# Editing an antibody against a Chromobacterium KH domain-containing protein

The target is a KH domain-containing protein from Chromobacterium, possibly a single domain of it: MATTIAQEIHRLKMLSNQIESLIKKETGANIEWTFRGQGNERFTISGTPDDVNAAVAFSAKMNSLRLEEPIVYDEELDTSFAYLCK

The starting antibody Fv, numbered sequentially along each chain: VH: QVQLVQSGAEVKKPGASVKVSCKGSGYTFKHYFSHWVRQAPGQRLEWIGEIDPYDRDTKYNQKFKGRVTLTVDISASTAYMELSSLRSEDTAVYYCARQRPPLYGSLQIWGQGTLVTVSS VL: DVVMTQSPLSLPVTPGEPASISCRSSQSLLNSNGNTYLNWYLQKPGQSPQLLIYGASNRASGVPDRFSGSGSGTDFTLKISRVEAEDVGVYYCMQGLEYPFTFGQGTKVEIK

Here is the predicted structure of the unmutated complex.
């Protein structure tokens, strides 16, 4: 029985929730995570610049997620966001 | 700095189609979602749909299903909304808006609006 | 669809006085990630909407601190501590949690 795309999306959503909870617990960072489940599976995070930097560093340290693009500072909202992928 | 500039007003007959453009400048186009929202005279804002220029994923308001198509041209930093089978009740100002995802689904930067008038 | 209901729909104000606008959603706007997906916009006469508040309580860049948002779950409030002449226009709440995204009816704020 082949793993369906829907089953893999569910697994990645559960992993995202686990990683988000772990990041908040270990770093105190307050970030918004979302999972994007079409095509290239990736996660979008946003928060203050310091919080996003901490979350990205923790995610890289755990070797679970990698930056797809450099962290973007949104001057209009004084916040940062990033795209992470496995 | 960051701007969304839309194409000019359109006058159409019922049954025709309209394609509105939205050119973004001052930012990296593929990092932000494009949304379309309309406002009929004296009515509330109504969300039409969104497109992620990175992978062209779209979400549509089912109210417009089958009549709306959202596309992007990344090299031109431009989003397009095409609405077909126009009816008089489609007369409205059509806005494009930019979302930095996810940020609570908020629409942070808006275009100037494009009046589309559908009349016999 | 999530129904957004604003009150009042018309709000005549005297400059210098406070104003308060209520927004209620037909279902909770609290996501499983702990964040609240309620946003506020102002549409000044003849202009496009502009974002005022995101995530229930965060002011957008450049928005004066006389604007504040509060609330949780299904009940939300936008407050203007001291209304100024440039604050006239129509205020909309919007939910960004469930597709399709939906707006309230609008609250028209105007000078008495």
């Amino acid at each position: 029985m082949a793993t369906t795309i829907a089953q893999e999306i569910h697994r990645l959503k559960m992993l995202s929730n686990q990683i988000e909870s772990l990041i908040k617990k270990e770093t105190g960072a307050n970030i918004e995570w979302t999972f994007r489940g079409q095509g290239n599976e990736r996660f979008t995070i946003s928060g203050t610049p310091d919080d996003v930097n901490a979350a990205v560093a923790f995610s890289a340290k755990m070797n679970s997620l990698r930056l797809e693009e450099p962290i973007v500072y949104d001057e209009e909202l004084d916040t940062s966001f990033a795209y992470l992928c496995k | 700095q960051v701007q969304l500039v839309q194409s000019g007003a359109e006058v159409k007959k019922p049954g025709a189609s309209v394609k509105v453009s939205c050119k973004g400048s001052g930012y990296t186009f593929k990092h932000y979602f494009s949304h379309w929202v309309r406002q009929a005279p004296g009515q509330r804002l109504e969300w039409i749909g969104e497109i992620d220029p990175y992978d062209r994923d779209t979400k549509y308001n089912q109210k417009f299903k089958g009549r709306v198509t959202l596309t992007v041209d990344i090299s031109a930093s431009t989003a397009y909304m095409e609405l077909s089978s126009l009816r008089s009740e489609d007369t409205a100002v059509y806005y494009c808006a930019r979302q930095r995802p996810p940020l609570y689904g908020s629409l942070q930067i808006w275009g100037q609006g494009t009046l589309v008038t559908v009349s016999s | 669809d999530v129904v957004m209901t604003q009150s009042p729909l018309s709000l005549p104000v005297t400059p210098g006085e406070p104003a308060s606008i209520s927004c209620r959603s037909s279902q909770s706007l609290l996501n499983s990630n702990g964040n609240t997906y309620l946003n506020w916009y102002l549409q000044k006469p003849g202009q496009s909407p502009q974002l005022l508040i995101y995530g229930a309580s965060n002011r957008a860049s450049g928005v004066p601190d006389r604007f504040s948002g509060s609330g949780s779950g299904t009940d939300f409030t936008l407050k203007i501590s001291r209304v100024e002449a440039e604050d006239v226009g129509v205020y909309y709440c919007m939910q960004g949690l469930e597709y399709p995204f939906t707006f309230g009816q609008g609250t028209k704020v105007e000078i008495k």

The structures and binding effects described here, however plausible, are computed predictions rather than measurements.

1. Heavy-chain Tyr54 rests against target Arg42 and Glu68, so what happens when Tyr54Phe removes its hydroxyl? The predicted stability of the complex is essentially unchanged. Phenylalanine keeps both neighbours and also meets target Glu69, suggesting that the ring suffices in this pose. The starting design remains the parent sequence.

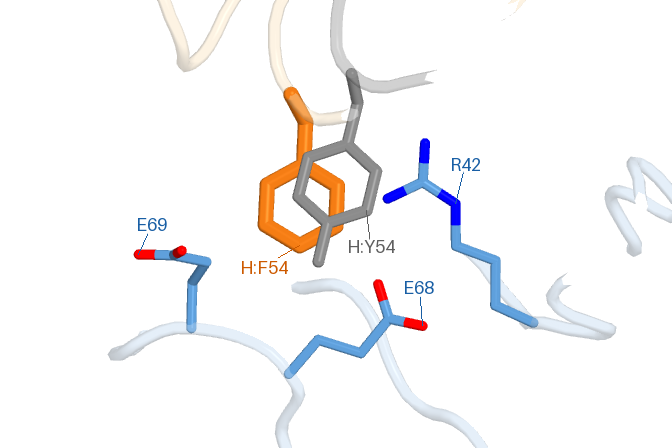
Heavy-chain Tyr54Phe, with the old side chain gray, the new one orange, and target Arg42, Glu68 and Glu69 blue. In every panel, a dashed line is a polar contact in that particular model; a bond that most other predictions lack is treated as absent in the text.

2. Light-chain Asn35 only grazes target Glu32. What does Asn35Phe do? It is predicted to stabilize the complex. The ring lies against target Asn30, Ile31 and Glu32, probably covering surface that the small amide leaves exposed. This variant becomes the parent sequence.

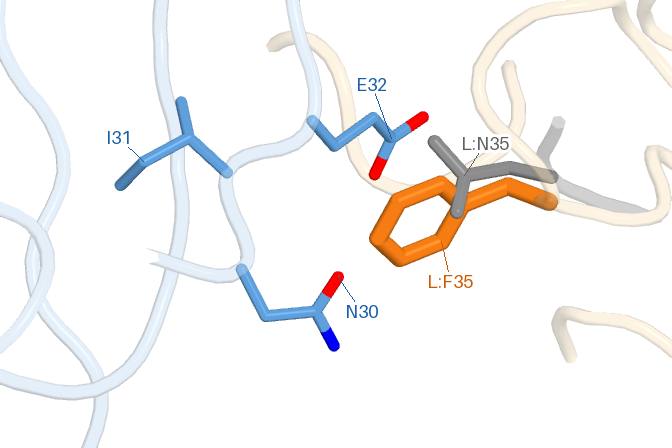
Light-chain Asn35Phe beside target Asn30, Ile31 and Glu32.

3. What if light-chain Phe35Leu replaces that ring, while light-chain Tyr54Phe alters a framework residue touching target Leu77? The pair is predicted to destabilize the complex and is dropped. Phe54 still touches Leu77, but Leu35 retains only target Glu32. Lost coverage is a plausible cause, although the edits are not separated.

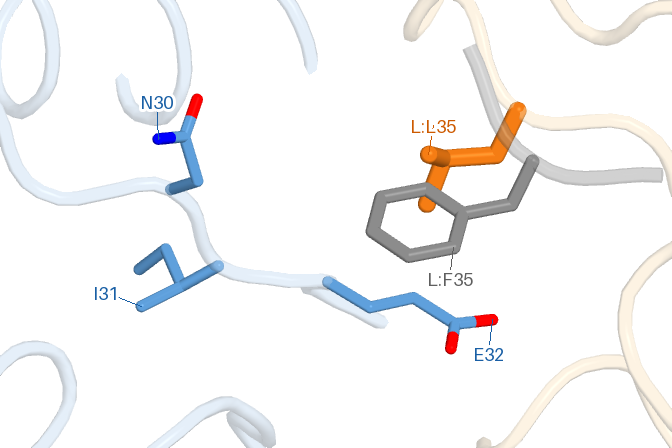
Light-chain Phe35Leu beside target Asn30, Ile31 and Glu32.

4. Heavy-chain Tyr104 hydrogen-bonds to target Glu32 through its backbone, and light-chain Tyr37 does so through its side chain. How do Tyr104Asn and Tyr37Phe fare together? They are predicted to destabilize the complex, so the parent sequence stands. Asn104 preserves the backbone bond, whereas Phe37 has no hydroxyl to offer the carboxylate, which may explain the loss.

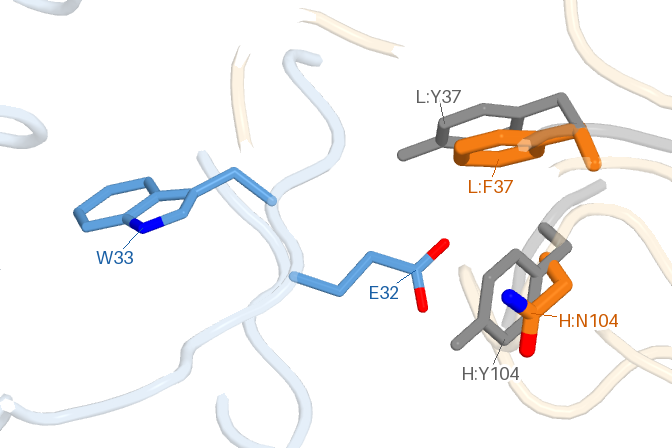
Light-chain Tyr37Phe and heavy-chain Tyr104Asn near target Glu32 and Trp33.

5. Light-chain Phe35 covers target Asn30 through Glu32, and light-chain Tyr99 hydrogen-bonds to target Arg36. What follows from Phe35Ile with Tyr99Phe? The prediction is a destabilized complex, and neither edit is kept. Isoleucine, like leucine, reaches only Glu32, while Phe99 makes no lasting contact. Either loss could be responsible.

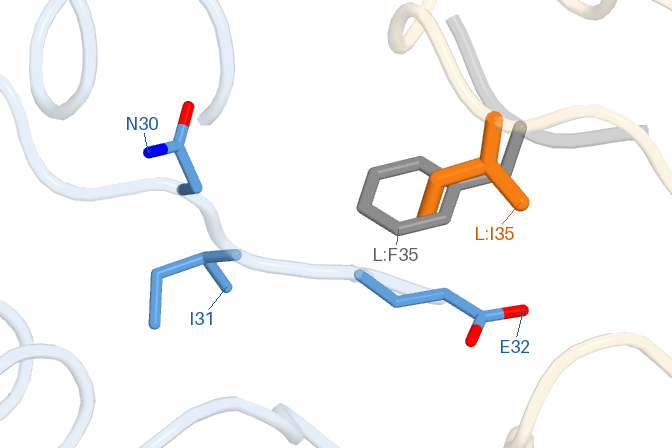
Light-chain Phe35Ile beside target Asn30, Ile31 and Glu32.

6. Heavy-chain Lys30 forms a salt bridge with target Glu69. Heavy-chain Arg100 pairs with target Asp74, hydrogen-bonds to Ser46, Thr79 and the Ser80 backbone, and touches Phe81. What comes of Lys30Arg with Arg100Pro? This variant is predicted to destabilize the complex and is set aside. Arg30 keeps its salt bridge, and Pro100 touches target Leu77 and Phe81. In this loop arrangement, nonpolar contact probably cannot repay the lost polar network.

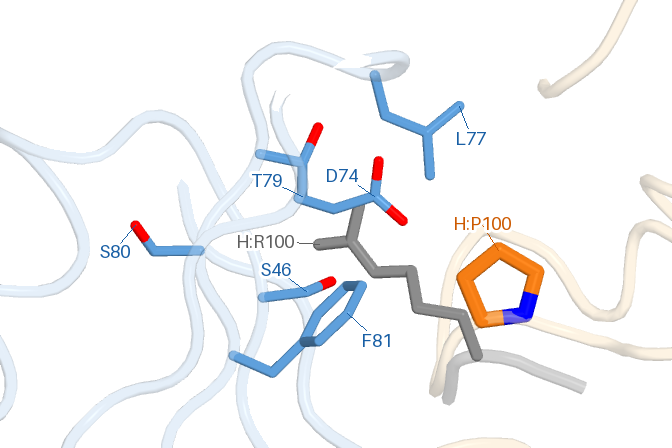
Heavy-chain Arg100Pro among target Ser46, Asp74, Leu77, Thr79, Ser80 and Phe81.

7. Would charges suit light-chain Phe35, over target Asn30 through Glu32, and light-chain Tyr54, against target Leu77? Phe35Asp with Tyr54Arg is predicted to destabilize the complex greatly, and both are discarded. No reliable binding geometry emerges, so any reason is conjecture: aspartate may repel Glu32, and arginine may sit poorly against leucine.

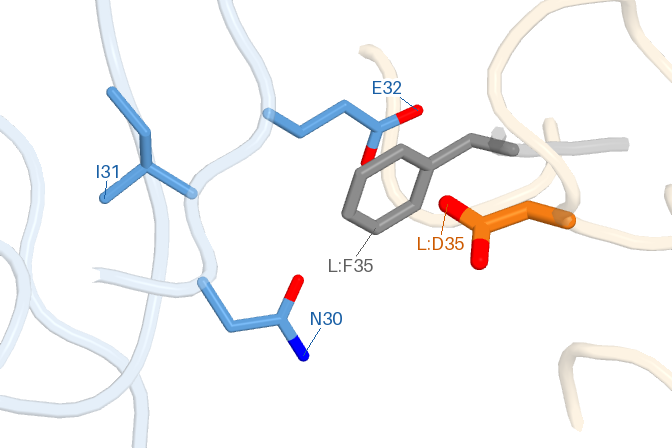
Light-chain Phe35Asp beside target Asn30, Ile31 and Glu32.

8. In CDR-H3, heavy-chain Pro102 touches target Glu32, Thr34, Thr44, Ile45 and Ser46, while heavy-chain Leu103 meets target Leu77 and bonds to Glu32 through its backbone. What do Pro102Gly and Leu103Pro bring? They are predicted to stabilize the complex greatly and enter the parent sequence. The pose shifts, leaving Gly102 in faint contact and Pro103 against Glu32. Heavy-chain His31 and Tyr32 gain hydrogen bonds to target Glu69 and Asp74 respectively, though some salt bridges elsewhere disappear. Moving the rigid proline beside a flexible glycine probably reshapes the loop and reseats the antibody.

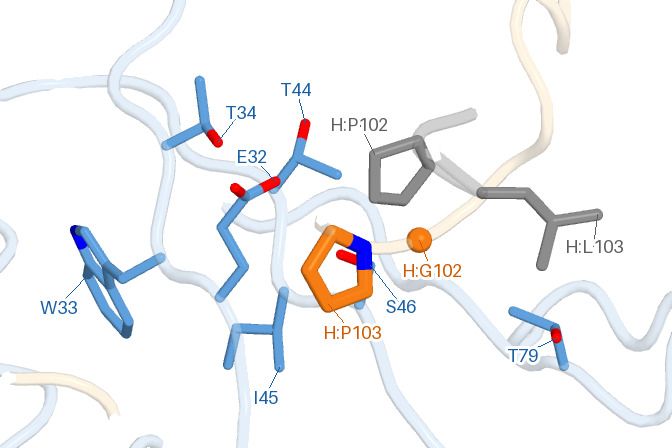
Heavy-chain Pro102Gly and Leu103Pro near target Glu32, Thr34, Thr44, Ile45, Ser46 and Thr79.

9. Heavy-chain Asp57 now hydrogen-bonds to the backbone of target Gly37, and light-chain Ser32 just brushes target Asn17. Where do Asp57Ser and Ser32Lys lead? They are predicted to destabilize the complex severely and are not kept. The antibody cannot be placed with confidence. Serine might lose the bond, or lysine might crowd the target helix near Lys13.

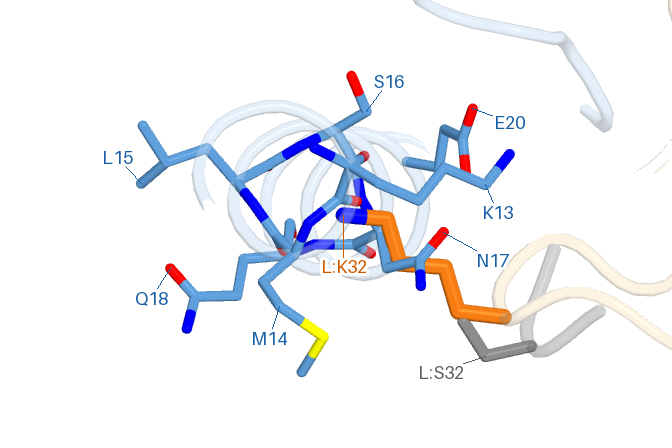
Light-chain Ser32Lys, laid onto the earlier design's pose, near target Lys13, Asn17 and Glu20.

10. Heavy-chain Tyr32 hydrogen-bonds to target Asp74 and touches Phe81, while light-chain Tyr37 bonds to and leans on target Glu32. What about Tyr32Phe with Tyr37Arg? Strong destabilization is predicted, and the parent sequence holds. There is no dependable pose to inspect, but both edits remove a hydroxyl serving a target carboxylate, and arginine's charge apparently does not rescue the pair.

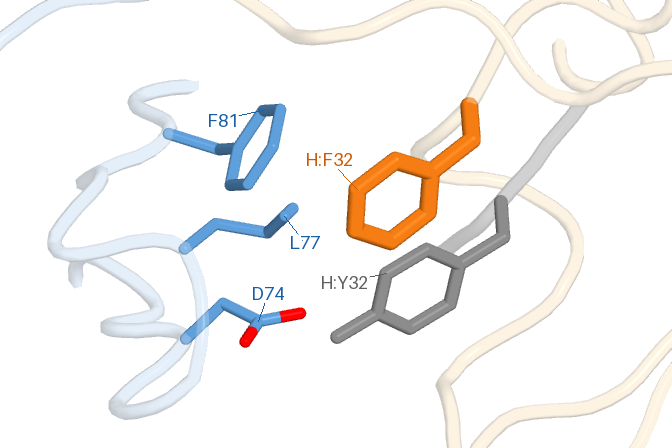
Heavy-chain Tyr32Phe near target Asp74, Leu77 and Phe81.

11. Heavy-chain Tyr54 now lies against target Arg36 and Tyr83 and hydrogen-bonds to Glu68. How does Tyr54Lys fare alongside light-chain Ser32Leu, at the fringe of target Asn17? The variant is predicted to destabilize the complex sharply and is dropped. Its pose is uncertain, so contacts cannot settle why. Lysine may repel Arg36, or leucine may be too bulky beside the helix.

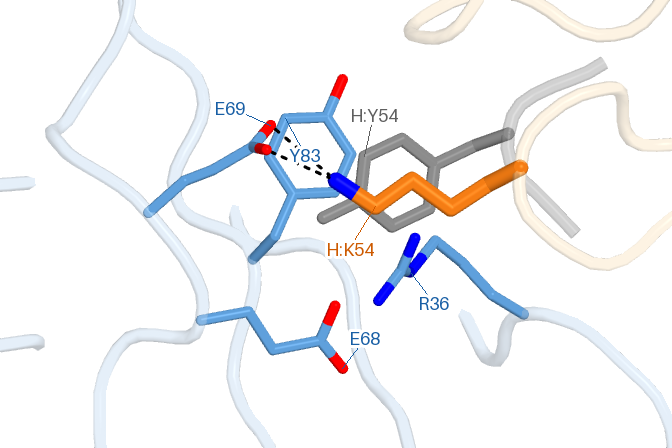
Heavy-chain Tyr54Lys among target Arg36, Glu68, Glu69 and Tyr83.

12. Heavy-chain Gln99 has no regular target partner, and heavy-chain Arg100 now touches only target Leu77. What happens with Gln99Arg and Arg100Pro? Together they are predicted to stabilize the complex, giving a new parent sequence. Arg99 makes no lasting contact, Pro100 meets target Asp74 and Leu77, and heavy-chain Arg98 gains a salt bridge to Asp74. Unlike in variant 6, Arg100 has no polar network with the target to lose, so proline may stiffen the loop cheaply, although Arg99 could also contribute.

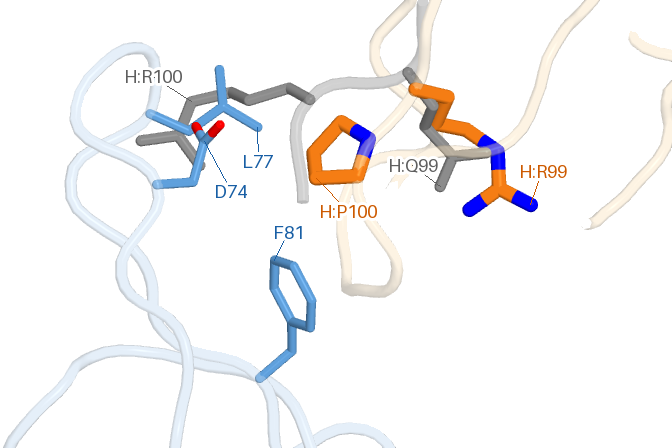
Heavy-chain Gln99Arg and Arg100Pro near target Asp74, Leu77 and Phe81, with the old binder laid onto the new pose.

13. Heavy-chain Pro100 sits against target Asp74 and Leu77, and heavy-chain Pro103 against target Ser46 and Gly47. What if Pro100Arg and Pro103Leu restore the starting residues? This is predicted to destabilize the complex greatly, so the prolines stay. The pose shifts and Arg100 recovers much of its polar network, but heavy-chain Tyr32 loses Asp74. Overall seating seems to outweigh one well-connected side chain.

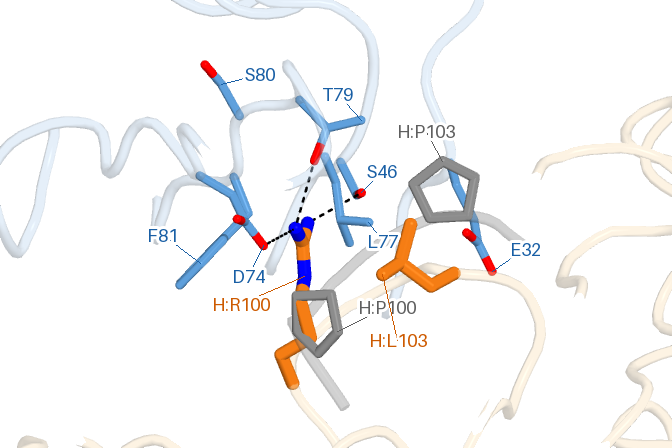
Heavy-chain Pro100Arg and Pro103Leu among target Glu32, Ser46, Asp74, Leu77, Thr79 and Phe81.

14. Heavy-chain Ser106 touches target Leu77. What does another proline, Ser106Pro, do? Predicted stability stays about level, and the parent sequence keeps serine. Proline also touches Leu77, suggesting that either compact residue fits here.

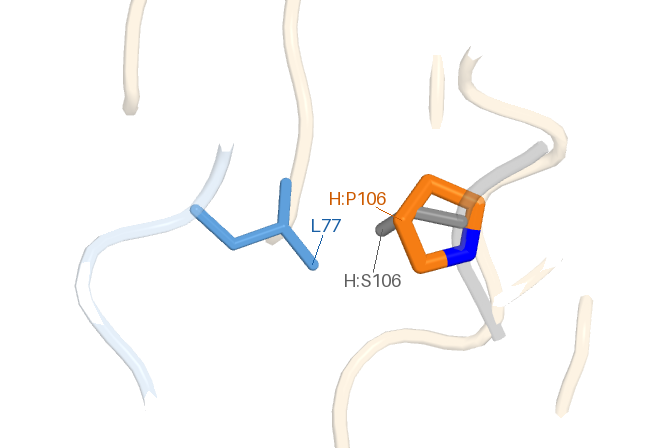
Heavy-chain Ser106Pro beside target Leu77.

15. What does heavy-chain Pro103Leu do alone, replacing the ring against target Ser46 and Gly47? A large destabilization is predicted, and proline is retained. Leu103 bonds to target Glu32 through its backbone and reaches Leu77, but the pose shifts, and heavy-chain His31, Tyr32 and Tyr54 each lose some packing. This isolates Pro103 as important, probably because it constrains the loop's shape.

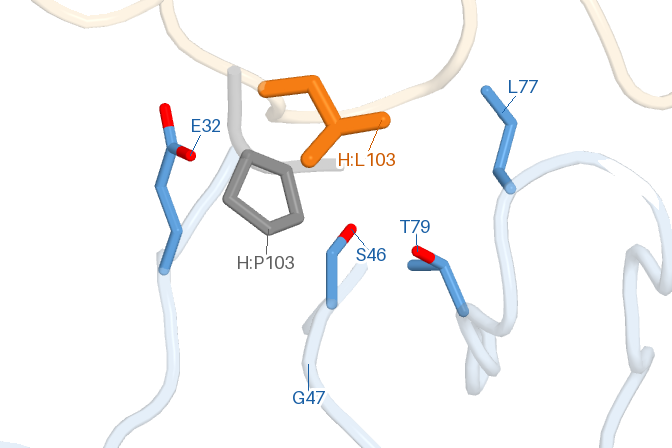
Heavy-chain Pro103Leu near target Glu32, Ser46, Gly47, Leu77 and Thr79.

16. Heavy-chain Gln108 hydrogen-bonds to target Asp74 and touches Glu76. How does Gln108Asp compare? It is predicted to destabilize the complex, so glutamine remains. Aspartate still touches Glu76 but puts a negative charge close to Asp74, likely trading a hydrogen bond for repulsion.

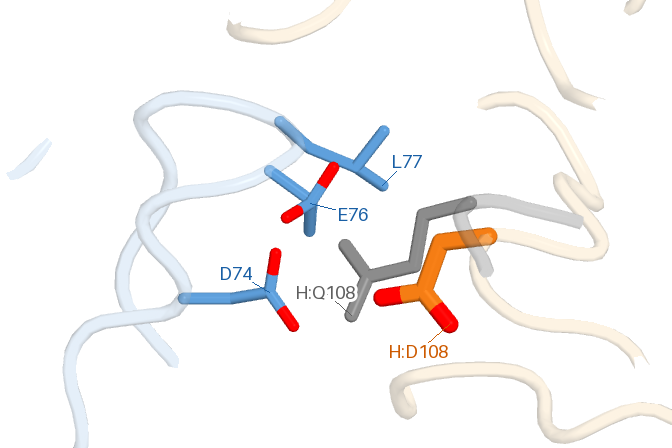
Heavy-chain Gln108Asp near target Asp74, Glu76 and Leu77.

The best design overall is variant 12, carrying light-chain Asn35Phe and heavy-chain Gln99Arg, Arg100Pro, Pro102Gly and Leu103Pro. Together these edits are predicted to stabilize the complex greatly relative to the start, with a confidently modelled interface.

Its sequence is: VH: QVQLVQSGAEVKKPGASVKVSCKGSGYTFKHYFSHWVRQAPGQRLEWIGEIDPYDRDTKYNQKFKGRVTLTVDISASTAYMELSSLRSEDTAVYYCARRPPGPYGSLQIWGQGTLVTVSS VL: DVVMTQSPLSLPVTPGEPASISCRSSQSLLNSNGFTYLNWYLQKPGQSPQLLIYGASNRASGVPDRFSGSGSGTDFTLKISRVEAEDVGVYYCMQGLEYPFTFGQGTKVEIK

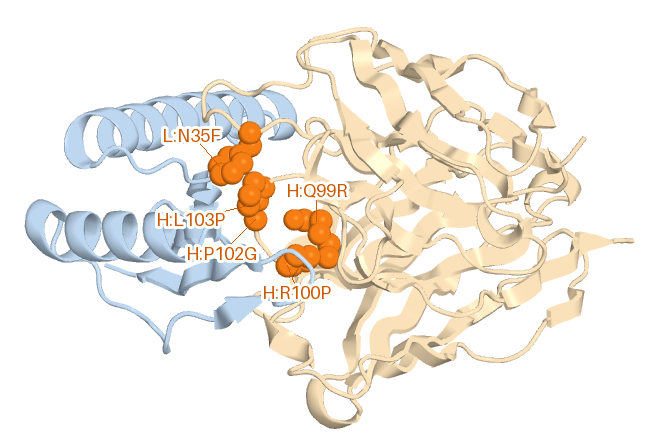
The whole final complex, with the target pale blue, the binder pale orange, and side chains that differ from the start as orange spheres.

What, then, does this target want from a binder? The predictions favor a CDR-H3 with heavy-chain Pro103 against target Ser46 and Gly47. Heavy-chain Arg99, Pro100 and Gly102 accompany it, though their individual shares are unresolved. They also favor an aromatic ring at light-chain position 35, over target Asn30 and Ile31.

In the favored pose, the target's acids meet hydrogen-bond donors or positive charges: Glu32 takes light-chain Tyr37, Glu69 takes heavy-chain Lys30 and His31, and Asp74 takes heavy-chain Tyr32, Arg98 and Gln108. Heavy-chain Asp55 answers target Arg36 and Arg42, while the ring of heavy-chain Tyr54 lies against target Arg36 and Tyr83.

The predictions most directly disfavor leucine at heavy-chain position 103 and aspartate at 108. With less certainty, because those edits come in pairs, they argue against replacing light-chain Phe35 with aliphatic or acidic residues, enlarging light-chain Ser32, putting a positive charge at position 54 of either chain, and removing the tyrosine hydroxyls that serve target Glu32 and Asp74.